Exposed strands on a small protein pose a mixed chemical problem: a binder must cover aromatic and aliphatic side chains, accommodate nearby lysines and arginines, and satisfy backbone groups that would otherwise bond to water. Here that surface belongs to a DUF5348 domain-containing protein from Chloroflexi bacterium RBG_16_50_9, and the binder is an antibody Fv. All structures and outcomes are computed, so confirming them would take experiments.

Target sequence: MNNLMVKCYSGYTNAEEPRSFEWGGVTREVTDVLSVWQEPGGRHFKVRTEDNKYFELCYNETEERWSLIG

Starting antibody: VH: QVQLVQSGAEVRKPGASVTVSCKTSGYTFTDFYLVWVRQAPGQGLEWMGVILPDSDGAYFAQKFKGRVTLTRDTSTSTVFMELSSLRSDDTAIYYCARLFSNILSGSSDDDDAFWGQGTLVTVSS VL: DIVMTQSPLSLPVTPGEAASISCRSSQSLAAIDGVNFLDWYLQKPGQSPQLLIYLASNRFTGVPHRFSGSGSGTEFTLKISRVEAEDVGVYYCMQNFRQRTFGQGTKVEIK

The predicted pose of the binder on its target:
């Protein structure tokens, strides 16, 4: 079972932009992608969700996995 | 009432490993991520990483990658931080915390910040 | 990493006087919608850090109104309008735009 379930655009290379993710038993809809940047460990996204909370997500290209940074 | 209670002080020699535990109570363990922060003597605060207790997800600051392991035991609502290959500059107070999640329009009780009491780890020959 | 620089590092104050602490970031902390990802913490002697201000200017629940935050982009200020004895401790700014980074801290003392 994957740790973080993230939905993105279908048909793009990995980690184009997250549209929603599940965490804590809750599906969180991304309303804004506020920043995108690259680090050695993956591509990072600062996002706002529809309940006006902020999260940082990371897509690890090597492992093809998403992580929640906080 | 939310509490984060950490294990006691530790003394180690360089090259050893240490594990600090953080037992949580007063909330649903798997609903919130936890962070680890350390503070060397007379120094400021340094973020180490984050763990998602409902999964095997963890993320570490780059300087700790390869030396830190975060694990959890959901049956006891406890998170464990192991730091390996210890050096003298790893001497610090280590905190677990449930940090405040920022929102646009004010605070929420679910978004309160809670810190453990800290665990002193001393690394000396 | 985004580097956070505080000034001054030590701030002796007389009770009842104002205090001002500056924090500068190496990169802008402003999101495209104008929100600034800068928090202020106070660590009183022998205690864990406590949140004072979030998103640059919002007081956390229970924080006295003598504390106020301001600034945007790369420059931020915490002000204490009238310092009280209970305000002694080390004040940290922290960015959480990209992961988390703390400033070096500003030690506020009664002189």
């Amino acid at each position: 079972m994957n740790n973080l379930m993230v939905k993105c655009y279908s048909g793009y290379t990995n980690a184009e932009e997250p549209r929603s993710f599940e965490w804590g038993g809750v599906t969180r809809e991304v309303t804004d992608v506020l920043s995108v940047w690259q680090e050695p460990g993956g591509r990072h996204f600062k996002v706002r969700t529809e309940d006006n909370k902020y999260f940082e997500l990371c897509y690890n290209e090597t492992e093809e996995r998403w992580s929640l940074i906080g | 009432q939310v509490q984060l209670v950490q294990s006691g002080a530790e003394v180690r020699k360089p090259g050893a490993s240490v594990t600090v535990s953080c037992k949580t109570s007063g909330y649903t363990f798997t609903d919130f991520y936890l962070v680890w922060v350390r503070q060397a003597p007379g120094q400021g605060l340094e973020w180490m990483g984050v763990i998602l207790p409902d999964s095997d997800g963890a993320y570490f600051a780059q300087k700790f990658k390869g030396r830190v392991t975060l694990t959890r035991d959901t049956s006891t609502s406890t998170v464990f931080m192991e730091l390996s290959s210890l050096r003298s500059d790893d001497t610090a107070i280590y905190y677990c915390a449930r940090l405040f999640s920022n929102i646009l329009s004010g605070s929420s009780d679910d978004d309160d910040a809670f810190w453990g009491q800290g665990t002193l780890v001393t690394v000396s020959s | 990493d985004i580097v956070m620089t505080q000034s001054p590092l030590s701030l002796p104050v007389t009770p009842g006087e104002a205090a001002s602490i500056s924090c500068r970031s190496s990169q802008s902390l402003a999101a495209i919608d104008g929100v600034n990802f800068l928090d202020w913490y106070l660590q009183k002697p022998g205690q864990s850090p406590q949140l004072l201000i979030y998103l640059a200017s919002n007081r956390f629940t229970g924080v006295p109104h003598r504390f106020s935050g301001s600034g945007s982009g790369t420059e931020f200020t915490l002000k204490i309008s009238r310092v009280e004895a209970e305000d002694v401790g080390v004040y940290y700014c922290m960015q959480n735009f990209r992961q988390r980074t703390f400033g070096q801290g500003t030690k506020v003392e009664i002189k």

Numbering is sequential along each chain. Antibody residues are marked heavy or light, and unmarked residues belong to the target. Each variant is compared with the parent sequence, the best design so far.

Problem: Heavy Asp56 grazes Asn3, while light Phe37 rests against Leu34, Lys46 and Tyr54. What happens with heavy Asp56 to Gln and light Phe37 to Asp?

Solution: The variant ranks far worse, and no reliable complex emerges. Putting a charge against largely nonpolar surfaces is one plausible cause.

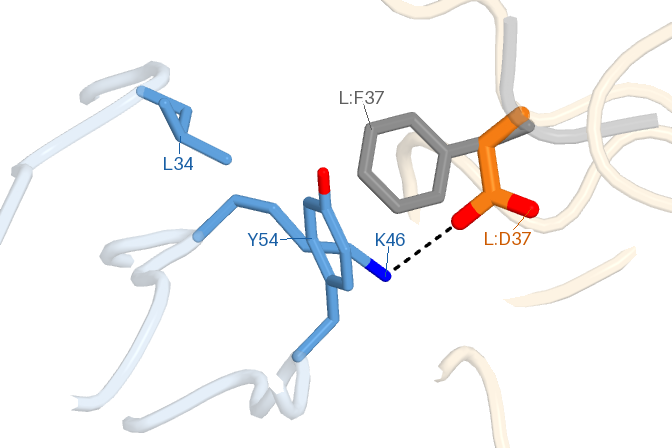
Light Phe37 to Asp, with the old side chain gray, the new one orange, and target Leu34, Lys46 and Tyr54 blue. Throughout, dashed lines are the polar contacts of just the one model drawn; the text goes by what most predictions agree on, which may be fewer bonds.

Problem: Heavy Leu52 lies against Trp23 and Leu68. How does heavy Leu52 to Tyr fare alongside light Phe37 to Thr?

Solution: It underperforms badly in silico, again without a dependable pose. Tyrosine may crowd its site, or threonine may be too small to replace the ring.

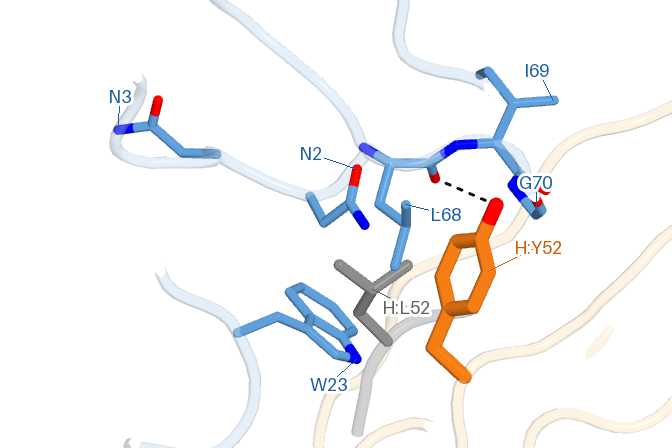
Heavy Leu52 to Tyr near Trp23, Leu68, Ile69 and Gly70.

Problem: Heavy Tyr33 contacts Trp23 and Gly70, light Phe97 contacts Ser35 and Lys46, and light Arg98 hydrogen-bonds to Ser35 and leans on Trp37. What about heavy Tyr33 to Ala, light Phe97 to Leu and light Arg98 to Gly?

Solution: This set ranks worse. The antibody shifts, heavy Ala33 meets Ile69, and light Leu97 bonds to Ser35 through its backbone. Heavy Leu52 leaves Trp23 and Leu68, suggesting that the larger side chains help hold the pose.

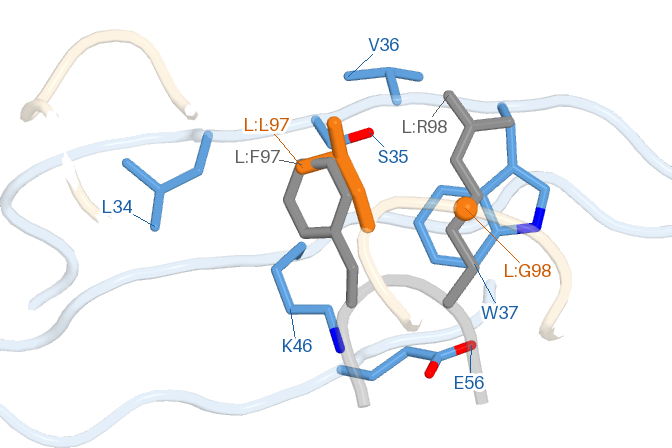
Light Phe97 to Leu and light Arg98 to Gly near Ser35, Trp37 and Lys46.

Problem: Heavy Asp111 forms a salt bridge with Lys53. What comes of heavy Asp111 to Tyr, combined with heavy Tyr33 to Leu and light Phe37 to Tyr?

Solution: The result ranks far worse and yields no trustworthy structure. Removing the charge, losing the heavy-chain ring or adding a light-chain hydroxyl could each contribute.

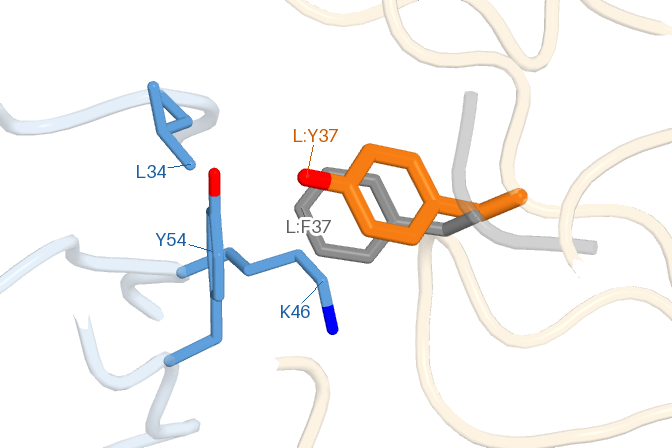
Light Phe37 to Tyr beside Leu34, Lys46 and Tyr54.

Problem: Heavy Val50 contacts Ile69, and light Leu55 brushes Tyr54. How do heavy Val50 to Phe and light Leu55 to Tyr compare?

Solution: Together they rank far worse. Both rings meet those same partners, but heavy Trp47 loses Ile69 and light Gln99 loses its backbone bond to Glu56. The added bulk may displace neighbors.

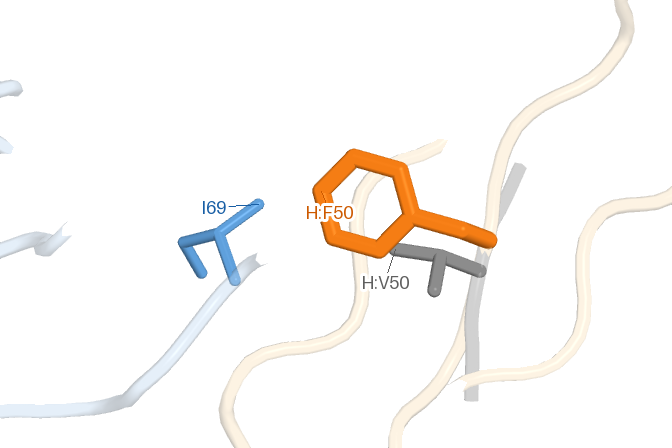
Heavy Val50 to Phe beside Ile69, with the old binder laid onto the new pose.

Problem: Heavy Asp31 skims Trp23 and Gly24, heavy Asn102 skims Asn52 through Tyr54, and light Phe97 covers Ser35 and Lys46. What follows from heavy Asp31 to Ser, heavy Asn102 to Gly and light Phe97 to Leu?

Solution: This variant outperforms in silico and becomes the parent sequence. The new heavy residues stay peripheral, and light Leu97 keeps only Lys46. Nearby, backbone hydrogen bonds appear from heavy Ser101 to Tyr54 and heavy Ile103 to Asn52. Glycine's flexibility may let this loop, CDR-H3, pair with the target strand, though no mutation is tested alone.

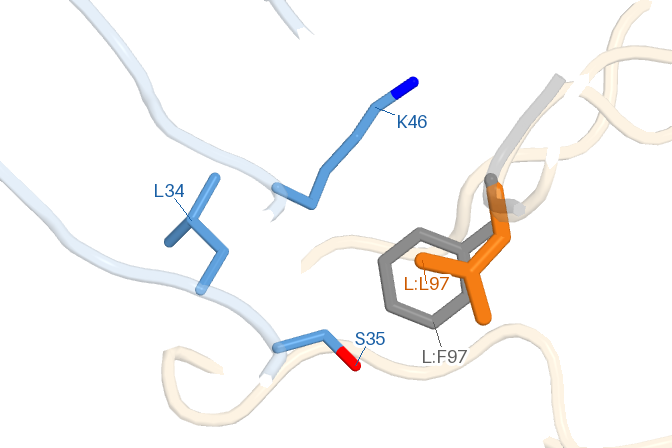
Light Phe97 to Leu near Leu34, Ser35 and Lys46.

Problem: Heavy Tyr33 sits against Trp23 and Gly70, while heavy Ser55 just reaches Asn2. What do heavy Tyr33 to Ala and heavy Ser55 to His do?

Solution: The pair ranks far worse. Heavy His55 reaches Trp23, but heavy Ala33 hardly does, and heavy Ile103 loses Asn52. Histidine apparently cannot make up for the missing tyrosine.

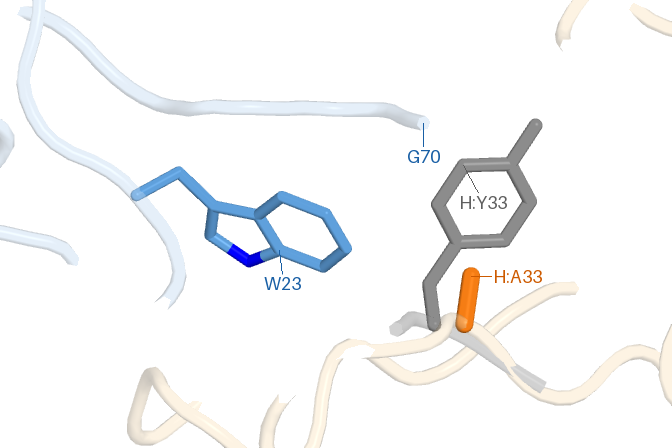
Heavy Tyr33 to Ala beside Trp23 and Gly70.

Problem: Light Val35 grazes Tyr54, and light Leu97 contacts Lys46. What about light Val35 to Ile with light Leu97 to Phe, restoring the original ring?

Solution: The variant ranks better, and both mutations enter the parent sequence. Light Phe97 regains Ser35, while light Ile35 only brushes Arg48 and Tyr54. Elsewhere, the backbones of heavy Thr30 and heavy Ser31 bond to Trp23 and Arg28, respectively, and heavy Tyr33 gains Leu68. Fuller light-chain packing may settle the whole interface.

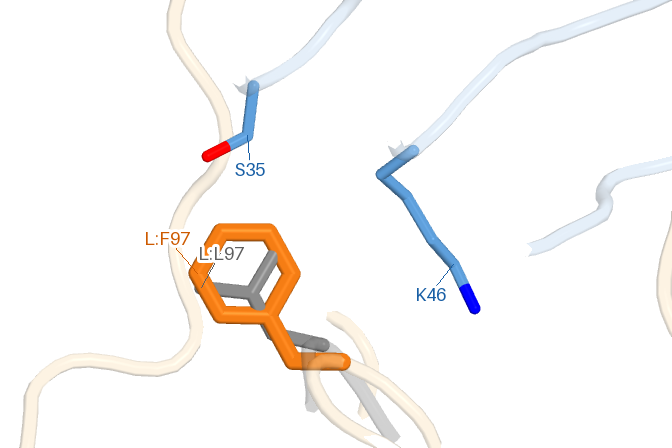
Light Leu97 to Phe beside Ser35 and Lys46.

Problem: Heavy Tyr33 now nestles among Trp23, Phe55, Leu68 and Gly70, and heavy Tyr59 contacts Ile69. How do heavy Tyr33 to Arg and heavy Tyr59 to Ser fare?

Solution: In silico, they underperform by a wide margin. Both new side chains hydrogen-bond to the target backbone, but the bonds from heavy Thr30 and heavy Ser31 disappear. Burying a charge in this greasy patch is probably costly.

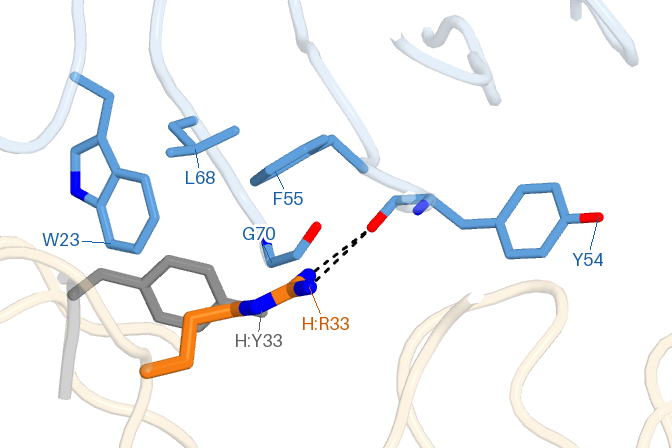
Heavy Tyr33 to Arg among Trp23, Tyr54, Phe55, Leu68 and Gly70.

Problem: Heavy Asp54 touches Trp23 and bonds to the Gly24 backbone. Heavy Ile103 pairs with the Asn52 backbone and touches Tyr54. What happens with heavy Asp54 to Asn and heavy Ile103 to Trp?

Solution: This combination ranks worse. Heavy Asn54 makes no lasting contact, and heavy Trp103 lies against Lys53 instead of the former partners. Either lost attachment could explain the decline.

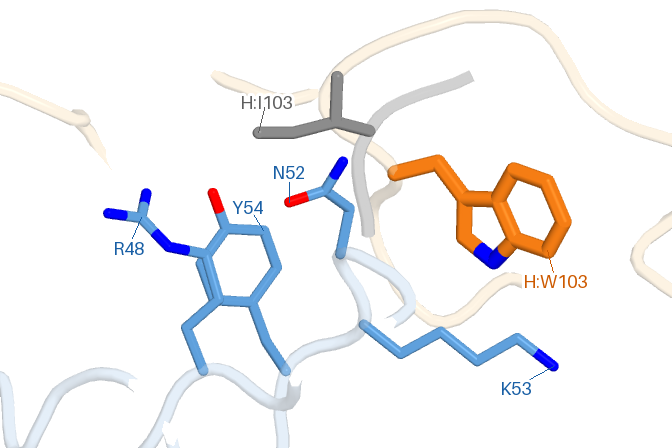
Heavy Ile103 to Trp near Arg48, Asn52, Lys53 and Tyr54.

Problem: Heavy Tyr33 occupies the Trp23 patch, and heavy Asp111 pairs with Lys53. What is the effect of heavy Tyr33 to Phe and heavy Asp111 to Glu?

Solution: Though chemically conservative, the variant ranks far worse. Both residues keep their partners, so their direct contacts do not explain it. Heavy Thr30 and heavy Ser31 lose their backbone bonds, perhaps through a small change in geometry.

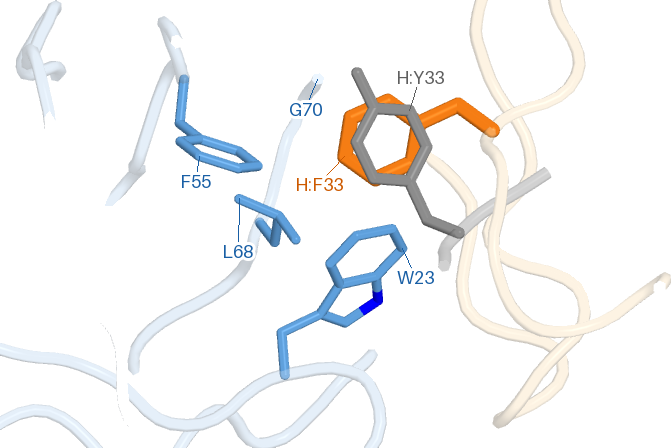
Heavy Tyr33 to Phe among Trp23, Phe55, Leu68 and Gly70.

Problem: Heavy Gly57 sits loosely by Met1 and Asn2. What if heavy Gly57 to Ala accompanies heavy Tyr33 to Phe?

Solution: This also ranks far worse. Heavy Phe33 keeps Trp23 and Gly70 but loses Phe55 and Leu68, and the same backbone bonds vanish. The repetition suggests that the tyrosine hydroxyl matters, although neither variant isolates it.

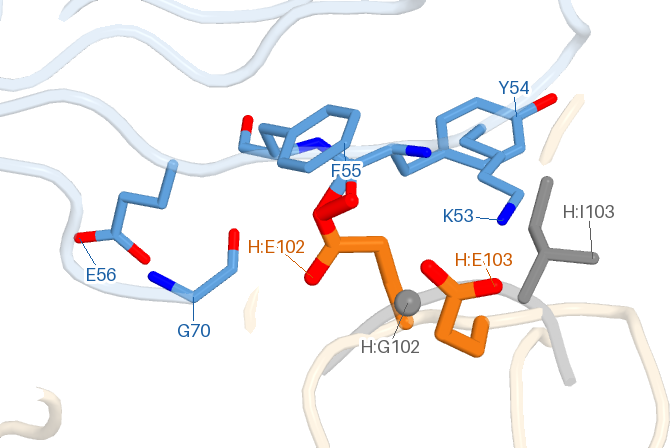
Heavy Ile103 to Glu and heavy Gly102 to Glu near Lys53, Tyr54 and Glu56, with the old binder laid onto the new pose.

Problem: Heavy Val50 contacts Ile69, heavy Gly102 skims Asn52 through Tyr54, and heavy Ile103 holds Asn52 and Tyr54. What comes of heavy Val50 to Tyr, heavy Gly102 to Glu and heavy Ile103 to Glu?

Solution: The trio underperforms severely in silico. The pose moves, heavy Tyr50 bonds to Glu39 and His44, and the new glutamates scarcely reach the target. Lost strand pairing and added bulk are both plausible causes.

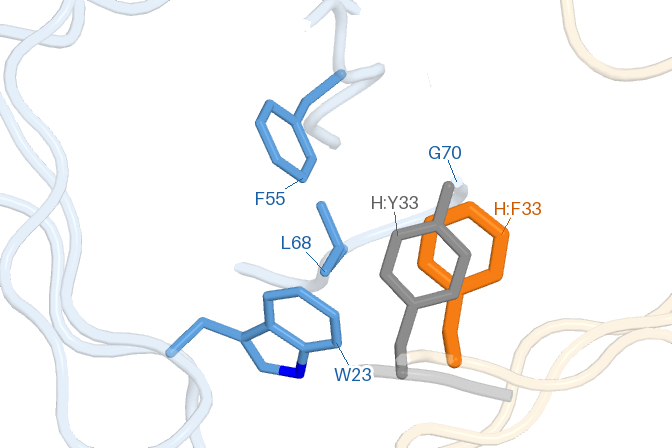
Heavy Tyr33 to Phe beside Trp23, Phe55, Leu68 and Gly70.

Problem: Heavy Phe32 and heavy Pro53 graze Trp23, which heavy Tyr33 contacts closely. What follows from heavy Phe32 to Leu, heavy Tyr33 to Val and heavy Pro53 to Leu?

Solution: They rank far worse. Heavy Val33 retains only Trp23, heavy Leu32 stays marginal, and heavy Leu53 finds no steady partner. Valine is probably too short to span the patch, and the other mutations may reshape the loops.

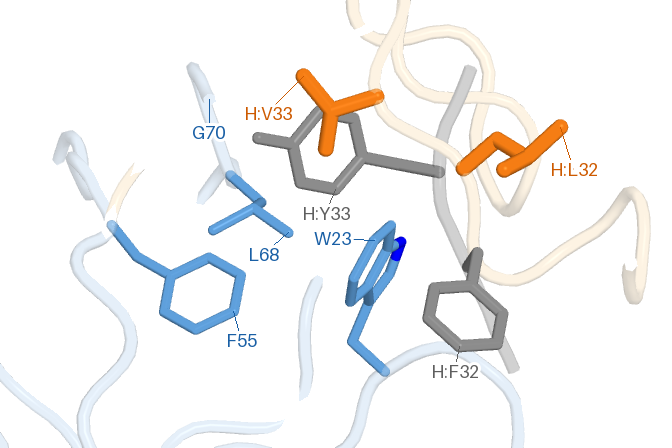
Heavy Tyr33 to Val and heavy Phe32 to Leu near Trp23, Phe55, Leu68 and Gly70.

Problem: Heavy Thr30 bonds to Trp23 through its backbone, heavy Val50 contacts Ile69, and heavy Ser55 brushes Asn2 and Asn3. How do heavy Thr30 to Gly, heavy Val50 to Ile and heavy Ser55 to Asn fare?

Solution: The variant underperforms in silico. Heavy Ile50 adds Leu68 and Gly70, but heavy Gly30 lacks the Trp23 bond and heavy Ala58 loses its backbone pairing with Met1. The extra packing seems not to repay those losses.

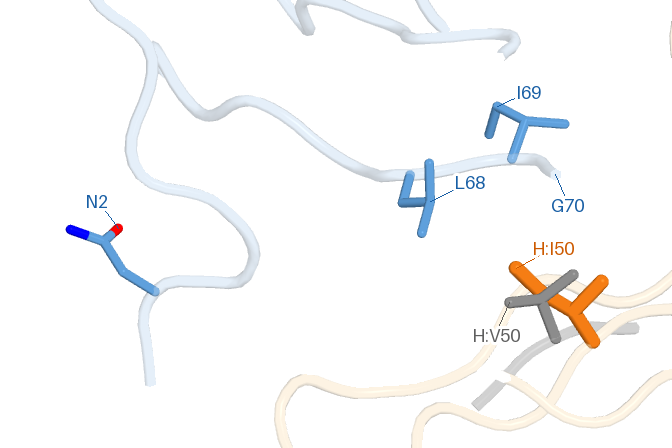
Heavy Val50 to Ile near Asn2, Leu68, Ile69 and Gly70.

The best design overall carries heavy Asp31 to Ser, heavy Asn102 to Gly and light Val35 to Ile. It ranks better than the start, and its interface is predicted with confidence.

Final antibody: VH: QVQLVQSGAEVRKPGASVTVSCKTSGYTFTSFYLVWVRQAPGQGLEWMGVILPDSDGAYFAQKFKGRVTLTRDTSTSTVFMELSSLRSDDTAIYYCARLFSGILSGSSDDDDAFWGQGTLVTVSS VL: DIVMTQSPLSLPVTPGEAASISCRSSQSLAAIDGINFLDWYLQKPGQSPQLLIYLASNRFTGVPHRFSGSGSGTEFTLKISRVEAEDVGVYYCMQNFRQRTFGQGTKVEIK

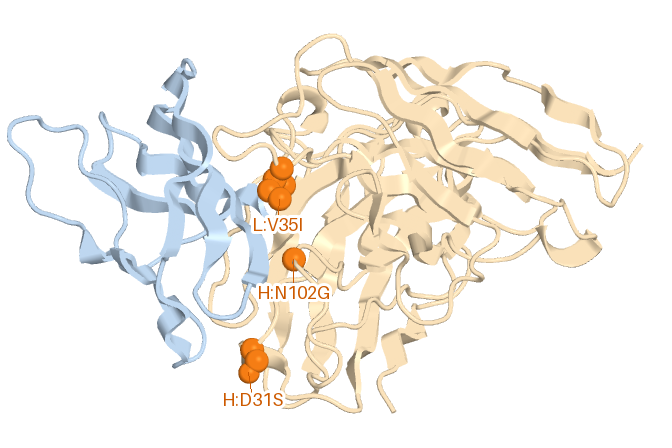
The final complex, with the target pale blue, the binder pale orange, and side chains that differ from the start as orange spheres.

The predictions favor aromatic anchors on both chains: heavy Tyr33 against Trp23, Phe55, Leu68 and Gly70, light Phe37 against Leu34, Lys46 and Tyr54, and probably light Phe97 over Ser35 and Lys46. They also favor a CDR-H3 that pairs with the target backbone, with flexible heavy Gly102 beside nonpolar heavy Ile103. Acidic residues supply polar attachments, with heavy Asp111 meeting Lys53, light Asp33 meeting Arg48 and heavy Asp54 meeting the Gly24 backbone.

Because the mutations come in groups, individual preferences remain inferences. Still, the predictions argue against replacing heavy Tyr33 or light Phe37, even conservatively, enlarging heavy Val50, or putting bulk or charge at heavy position 103. They favor preserving the backbone hydrogen bonds over trading them for new side-chain contacts.